Side-chain variation in a nanobody directed at a bacterial PqqD family protein

The surface that the binder covers on its target, a bacterial PqqD family protein, is made of a stretch of β-strand, the helices beside it and a few loop residues. It mixes nonpolar side chains with charged ones, many of them lysines. The binder is a nanobody (VHH), whose three variable loops are called CDR1, CDR2 and CDR3. All structures and binding effects described here are computed, not measured.

Target sequence: MKKSEVEKSKINLLDLIPVRNIKWEKKEDGLIILFKPKFEHAFFKKYVLPRLKKPYYKIKLDHVGSFTWELCDGSLRVKEVAKNLKDKFGEDVEPLYDRLALFLKSLEKTHLIFYKRQNK

Starting nanobody sequence: QVQLVESGGGLVQPGGSLRLSCAASGFTIDKTRMTWVRQAPGKGPEWIAVILGHWAIANTDSTKGRFTISRDNAKNTLYLQMTSLKPEDTALYYCAKVDIDTLEIEYRGPGTQVTVSS

Backbone model:
């Protein structure tokens, strides 16, 4: 059995550290826009993407999503992100862990974030 | 059993507005990835907008910000607010539930026709 497979089987999402992995900007109203390239496969990214008038599409985050995105700077575990969300928004984000998990999985699956493990 | 039913389409003049609805049953949209897709006659399906896990929205460039996706969790209903409609927006619009792991459409509704003409 590979060591990485055993370690993955024991890893809890709450202990992972989300890290932003895409170009983004913060607007004056505090809301964040992500710029996802339309192609991620190396061939299309090299030969097709530069020929598009708009080589990306925009993902608009609401106030909760924007707050969460800013916390994904590689310094906080998901459990700590959840605590910050609860402290900031209270009951408005409930059910918090389900919503946060879905949001982060959506971002990770499309390569907008990646996870790193706690060192040590 | 999963079911998606769209409504709110119809004939509208250029510059007009419509709000499309997608009533979901058999699952809770609050915990799913939902999207709107349109298909004009003789053309392939075109992704319009998607809700990414409650707190994020992505839209296609071709709508130039004229379309807004939203949801009402209490009514288990997805919406597409369309404004400044143009003849090129004429299409069958349908909503779909997307499998978050595969990113493929799991279920789609039959759609609602939007026709924009003078």

Residues are numbered sequentially along each chain, without an antibody numbering scheme. Each variant is made from the working design, meaning the best design so far, and is compared with it. Initially this is the starting nanobody, which cannot be placed on the target with confidence.

The first variant changes A to D at position 56, in CDR2, and is predicted to bind more weakly. The mutation replaces a methyl group with a larger, negatively charged side chain. Neither version settles reliably on the target, so there are no contacts to explain the result. A56 stays.

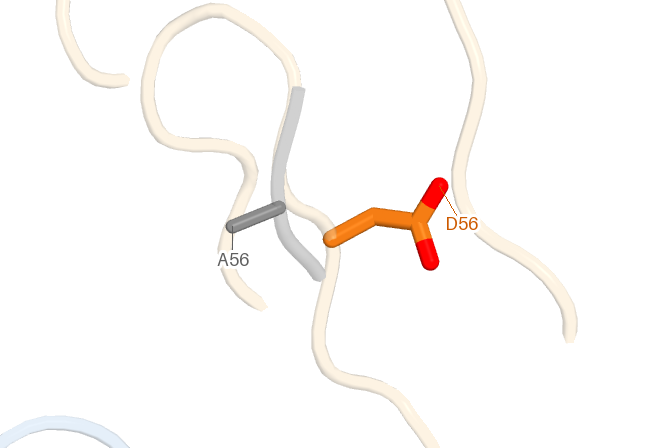
A to D at position 56, with the old binder laid onto the new pose, the old side chain in gray and the new in orange; target residues are blue in close-ups, though none is near enough to be drawn here. The close-ups each come from a single predicted structure, whose polar contacts are dashed; the text counts only contacts that most of the models share.

With D to S at position 30, in CDR1, computed binding goes down. Serine remains polar but gives up the negative charge. The placement of the nanobody is uncertain both before and after, so the decline cannot be traced to a particular partner, and D30 is retained.

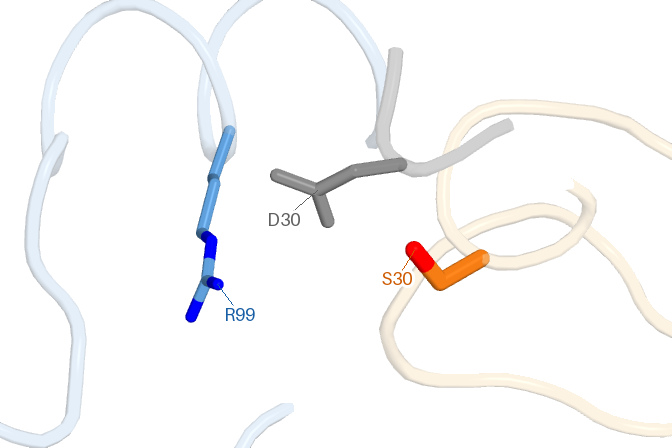
D to S at position 30, shown with target R99.

Changing D to Y at position 101, in CDR3, is expected to hurt. A short acidic side chain becomes a bulky aromatic one, but without a dependable model of either complex the effects of size and charge cannot be told apart.

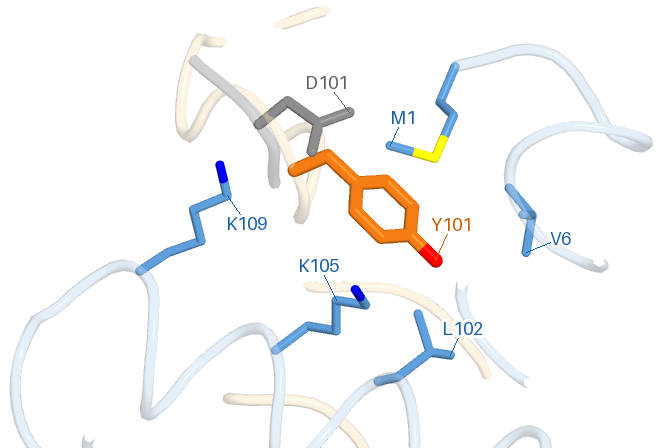
D to Y at position 101, with target M1, V6, L102, K105 and K109.

The variant with D to S at position 101 is also predicted to bind more weakly, and its position on the target is again unresolved. Since a small and a large neutral residue both fall short of aspartate, loss of the charge is a plausible common cause. The working design keeps D101.

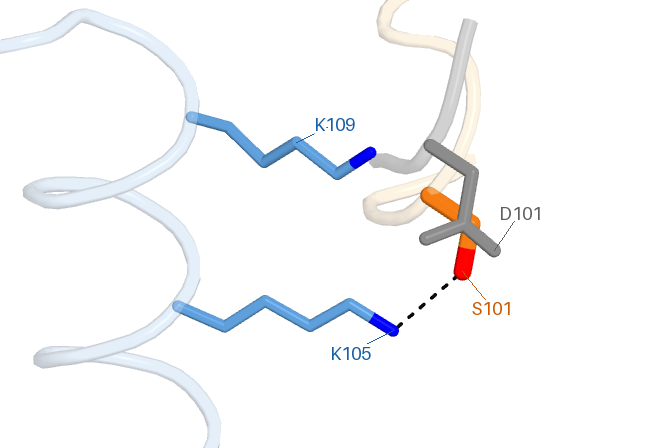
D to S at position 101, beside target K105 and K109.

Mutating I to P at position 100, also in CDR3, lowers computed binding. Proline removes a branched nonpolar side chain and restricts the backbone. Either could matter, but the models are too uncertain to say, and the starting nanobody remains the working design.

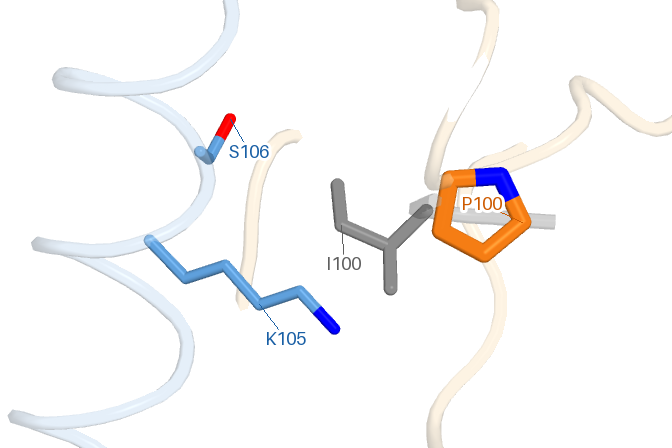
I to P at position 100, with target K105 and S106.

With K to L at position 31, in CDR1, the nanobody is predicted to bind more tightly. It now takes up a well-defined position, in which its L31 rests against target R99. A lysine there would bring one positive charge close to another, whereas leucine can lie along the hydrocarbon part of the arginine, which probably accounts for the gain. L31 is carried forward.

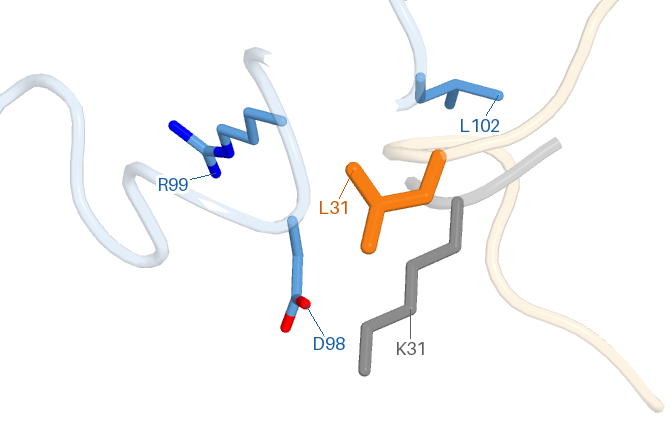
K to L at position 31, among target D98, R99 and L102.

Exchanging D for N at position 30 is expected to hurt. In the working design, binder D30 forms a salt bridge with target R99, while asparagine only grazes that residue. The two side chains are almost the same size, so the comparison points to charge as the useful property, in keeping with the earlier serine result. D30 stays.

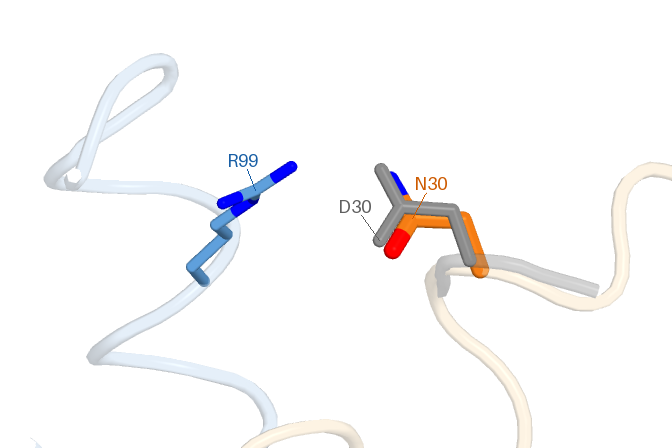
D to N at position 30, next to target R99.

For H to P at position 54, in CDR2, computed binding goes up. The histidine lies against target R99, and the proline keeps that contact while adding target L102 and F103. Nearby, the backbone of binder L52 gains a hydrogen bond to target S106. The compact nonpolar ring seems to fit this helix face better and may also steady the loop. P54 joins the working design.

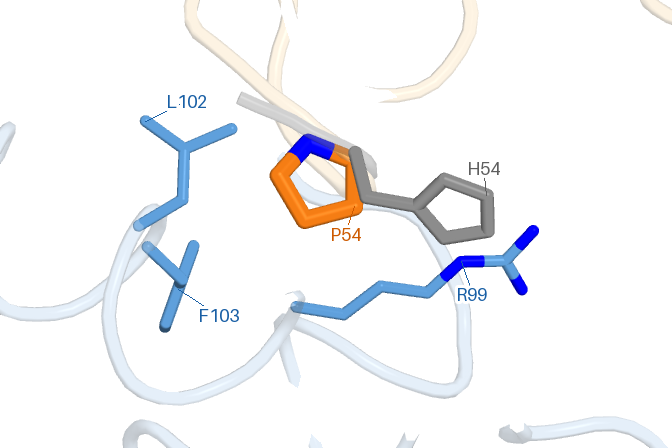
H to P at position 54, with target R99, L102 and F103.

A variant carrying W to F at position 55, in CDR2, is predicted to bind more weakly. Binder W55 makes a main-chain hydrogen bond with the backbone of target D62 and nestles among target D62, V64, G65, L85, R99, L100 and F103. Phenylalanine preserves the hydrogen bond but loses the packing against D62, L85 and L100. The smaller ring apparently underfills a largely nonpolar pocket, and a new contact between binder I57 and target K60 does not make up the difference.

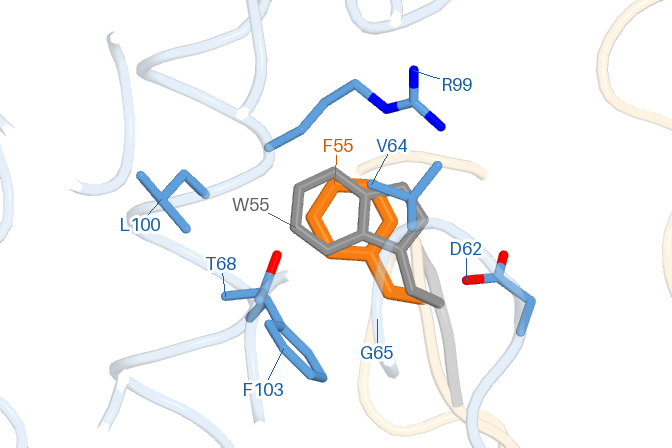
W to F at position 55, surrounded by target D62, V64, G65, T68, R99, L100 and F103.

Computed binding likewise falls with W to Y at position 55. Tyrosine holds the backbone hydrogen bond and still meets target V64, G65, R99 and F103, but gives up the same packing as phenylalanine. Binder A58 also loses its contact with target I59. A hydroxyl appears to be a poor substitute for the second ring of tryptophan, and W55 is kept.

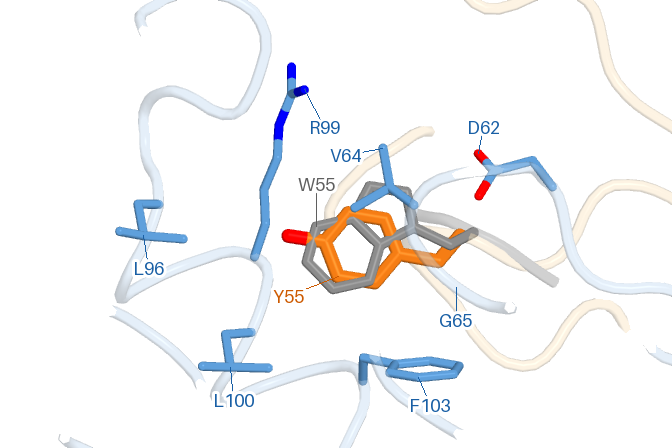
W to Y at position 55, with target D62, V64, G65, L96, R99, L100 and F103.

The mutation I to T at position 57, in CDR2, is expected to help. Both residues form the same backbone-to-backbone hydrogen bond with target K60, so the contacts do not explain the improvement. Threonine retains the β-branching that suits an extended backbone, and its greater polarity may be more comfortable near solvent, though this is conjecture. T57 is carried forward.

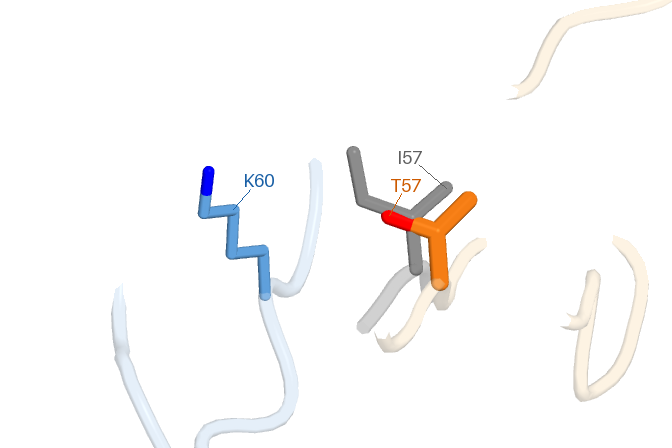
I to T at position 57, alongside target K60.

With A to Y at position 56, computed binding drops sharply. Binder A56 only brushes target I59, K60, L61 and F103, whereas tyrosine presses against target I59, F103 and L107. Elsewhere, binder L31 parts from target D98, binder P54 parts from target F103, and the hydrogen bond from binder L52 to target S106 disappears. The ring probably makes room for itself by displacing neighboring parts of the interface.

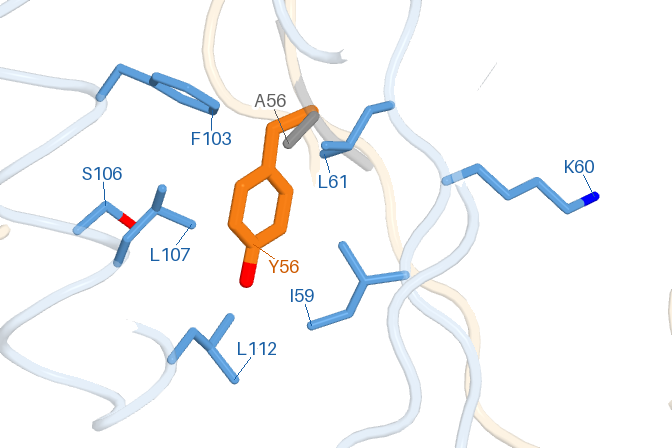
A to Y at position 56, among target I59, K60, L61, F103, S106, L107 and L112.

The related change, A to F at position 56, gives a nanobody predicted to bind far more weakly. Phenylalanine contacts target I59, L61, F103, S106 and L107. Binder R33 gains a hydrogen bond to target S106, and binder T57 gains one to the backbone of target K60 along with a contact to target D62. However, binder L31, W47 and P54 lose their respective contacts with target D98, Y57 and F103. Bulk thus seems a likelier problem than the tyrosine hydroxyl, and new contacts need not mean a better fit. A56 remains.

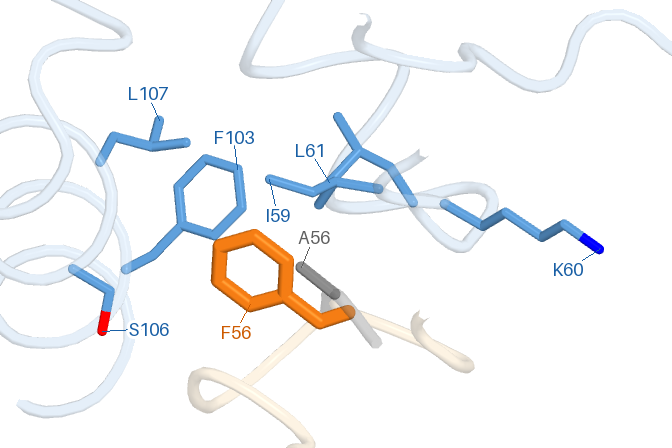
A to F at position 56, with target I59, K60, L61, F103, S106 and L107.

Combining P to Q at position 54 with A to Y at position 58, both in CDR2, is expected to hurt greatly. Glutamine touches target R99 but lacks the proline's packing against target L102 and F103, while tyrosine meets target I59 as alanine does. The contact of binder W47 with target Y57 is lost, as is the hydrogen bond from binder L52 to target S106. The changes around position 54 reverse what proline brought, but the mutations come together and neither can be given sole blame. Neither is kept.

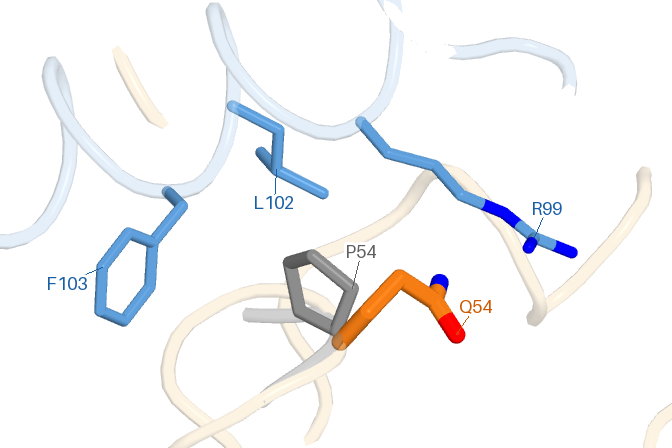
P to Q at position 54, shown with target R99, L102 and F103.

When W to F at position 55 is repeated, now in a design containing T57, computed binding again goes down. This time phenylalanine keeps the packing against target D62 as well as the backbone hydrogen bond, yet still misses target L85 and L100. That loss is shared by the phenylalanine and tyrosine variants, which suggests that reaching these leucines is part of the value of tryptophan.

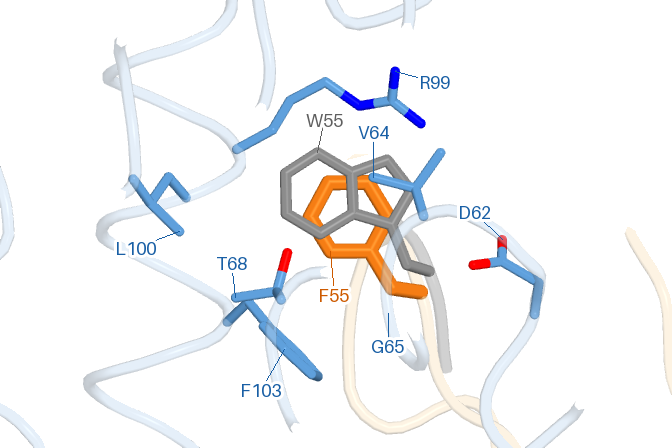
W to F at position 55 in the design carrying T57, with target D62, V64, G65, T68, R99, L100 and F103.

The variant with W to I at position 55 is predicted to bind much more weakly. It can no longer be placed reliably on the target, so no contacts can be assigned to the isoleucine. Nonpolar character alone seems insufficient in the pocket that the broad, flat tryptophan ring occupies. The working design retains W55.

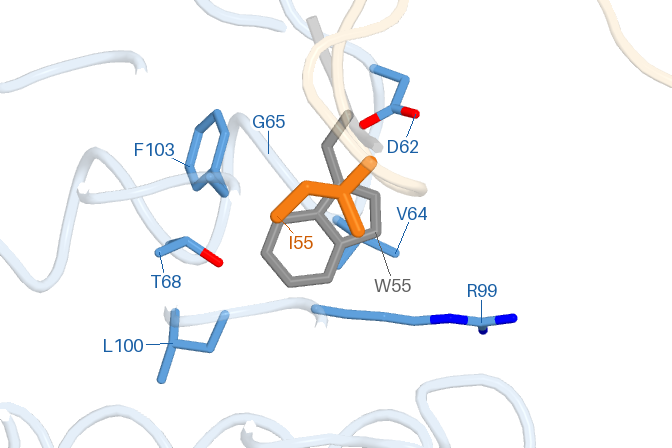
W to I at position 55, with target D62, V64, G65, T68, R99, L100 and F103.

Pairing T to S at position 32, in CDR1, with A to W at position 58 raises computed binding. Serine, like threonine, makes only glancing contact with target L102. Tryptophan keeps the contact that alanine has with target I59 and extends to target Y57, which binder W47 no longer packs against. Broader coverage of the target strand is a reasonable explanation, although neither mutation is tested alone and the credit cannot be divided. Both are kept.

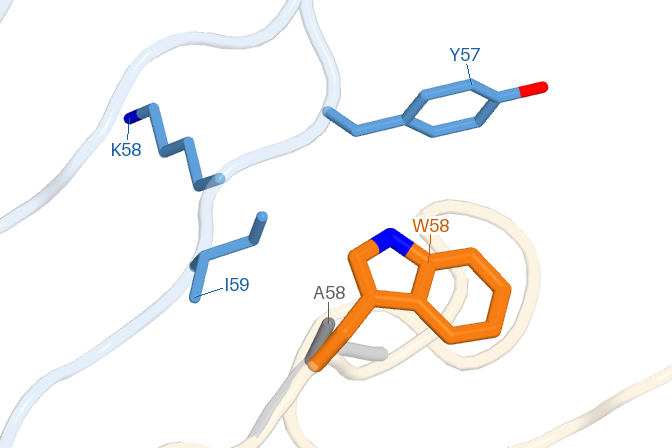
A to W at position 58, beside target Y57, K58 and I59.

This variant is the best of the series and is predicted to bind far more tightly than the starting nanobody, with a confidently modelled interface. It carries K to L at position 31, T to S at position 32, H to P at position 54, I to T at position 57 and A to W at position 58.

Final nanobody sequence: QVQLVESGGGLVQPGGSLRLSCAASGFTIDLSRMTWVRQAPGKGPEWIAVILGPWATWNTDSTKGRFTISRDNAKNTLYLQMTSLKPEDTALYYCAKVDIDTLEIEYRGPGTQVTVSS

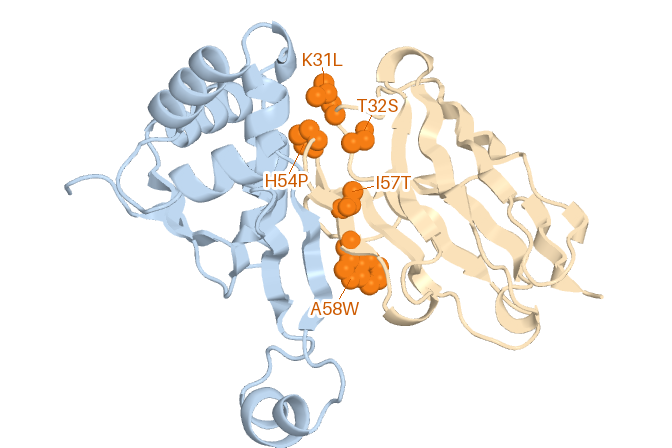
The whole final complex, with the target in pale blue, the binder in pale orange and the side chains that differ from the start as orange spheres.

The predictions favor a binder whose CDR2 spans the target's helices and strand. At its center is tryptophan at position 55, filling the pocket that extends to target L85 and L100. It is flanked by proline at 54, against target R99, L102 and F103, and by a small alanine at 56. Along the strand, threonine is preferred to isoleucine at 57, where the backbone pairs with target K60. Tryptophan at 58 covers target Y57 and I59, though it is supported only in combination with serine at 32. Binder L52 links the two regions by touching target I59 and hydrogen bonding through its backbone to target S106.

Around this center, the predictions favor acidic and nonpolar side chains facing the target's basic residues. Aspartate at 30 pairs with target R99, while leucine at 31 lies against target D98 and R99. In CDR3, isoleucine at 100 rests on target L102, K105 and S106, and aspartate at 101 forms a salt bridge with target K105 and a backbone hydrogen bond to target K109. The binder's framework residue D61, which is never varied, adds a salt bridge with target K38 and a contact with target K54. On the computed evidence, the things to avoid are lysine at 31, loss of the negative charge at 30 or 101, proline at 100, aspartate or an aromatic ring at 56, glutamine at 54 together with tyrosine at 58, and a smaller side chain in place of the tryptophan at 55.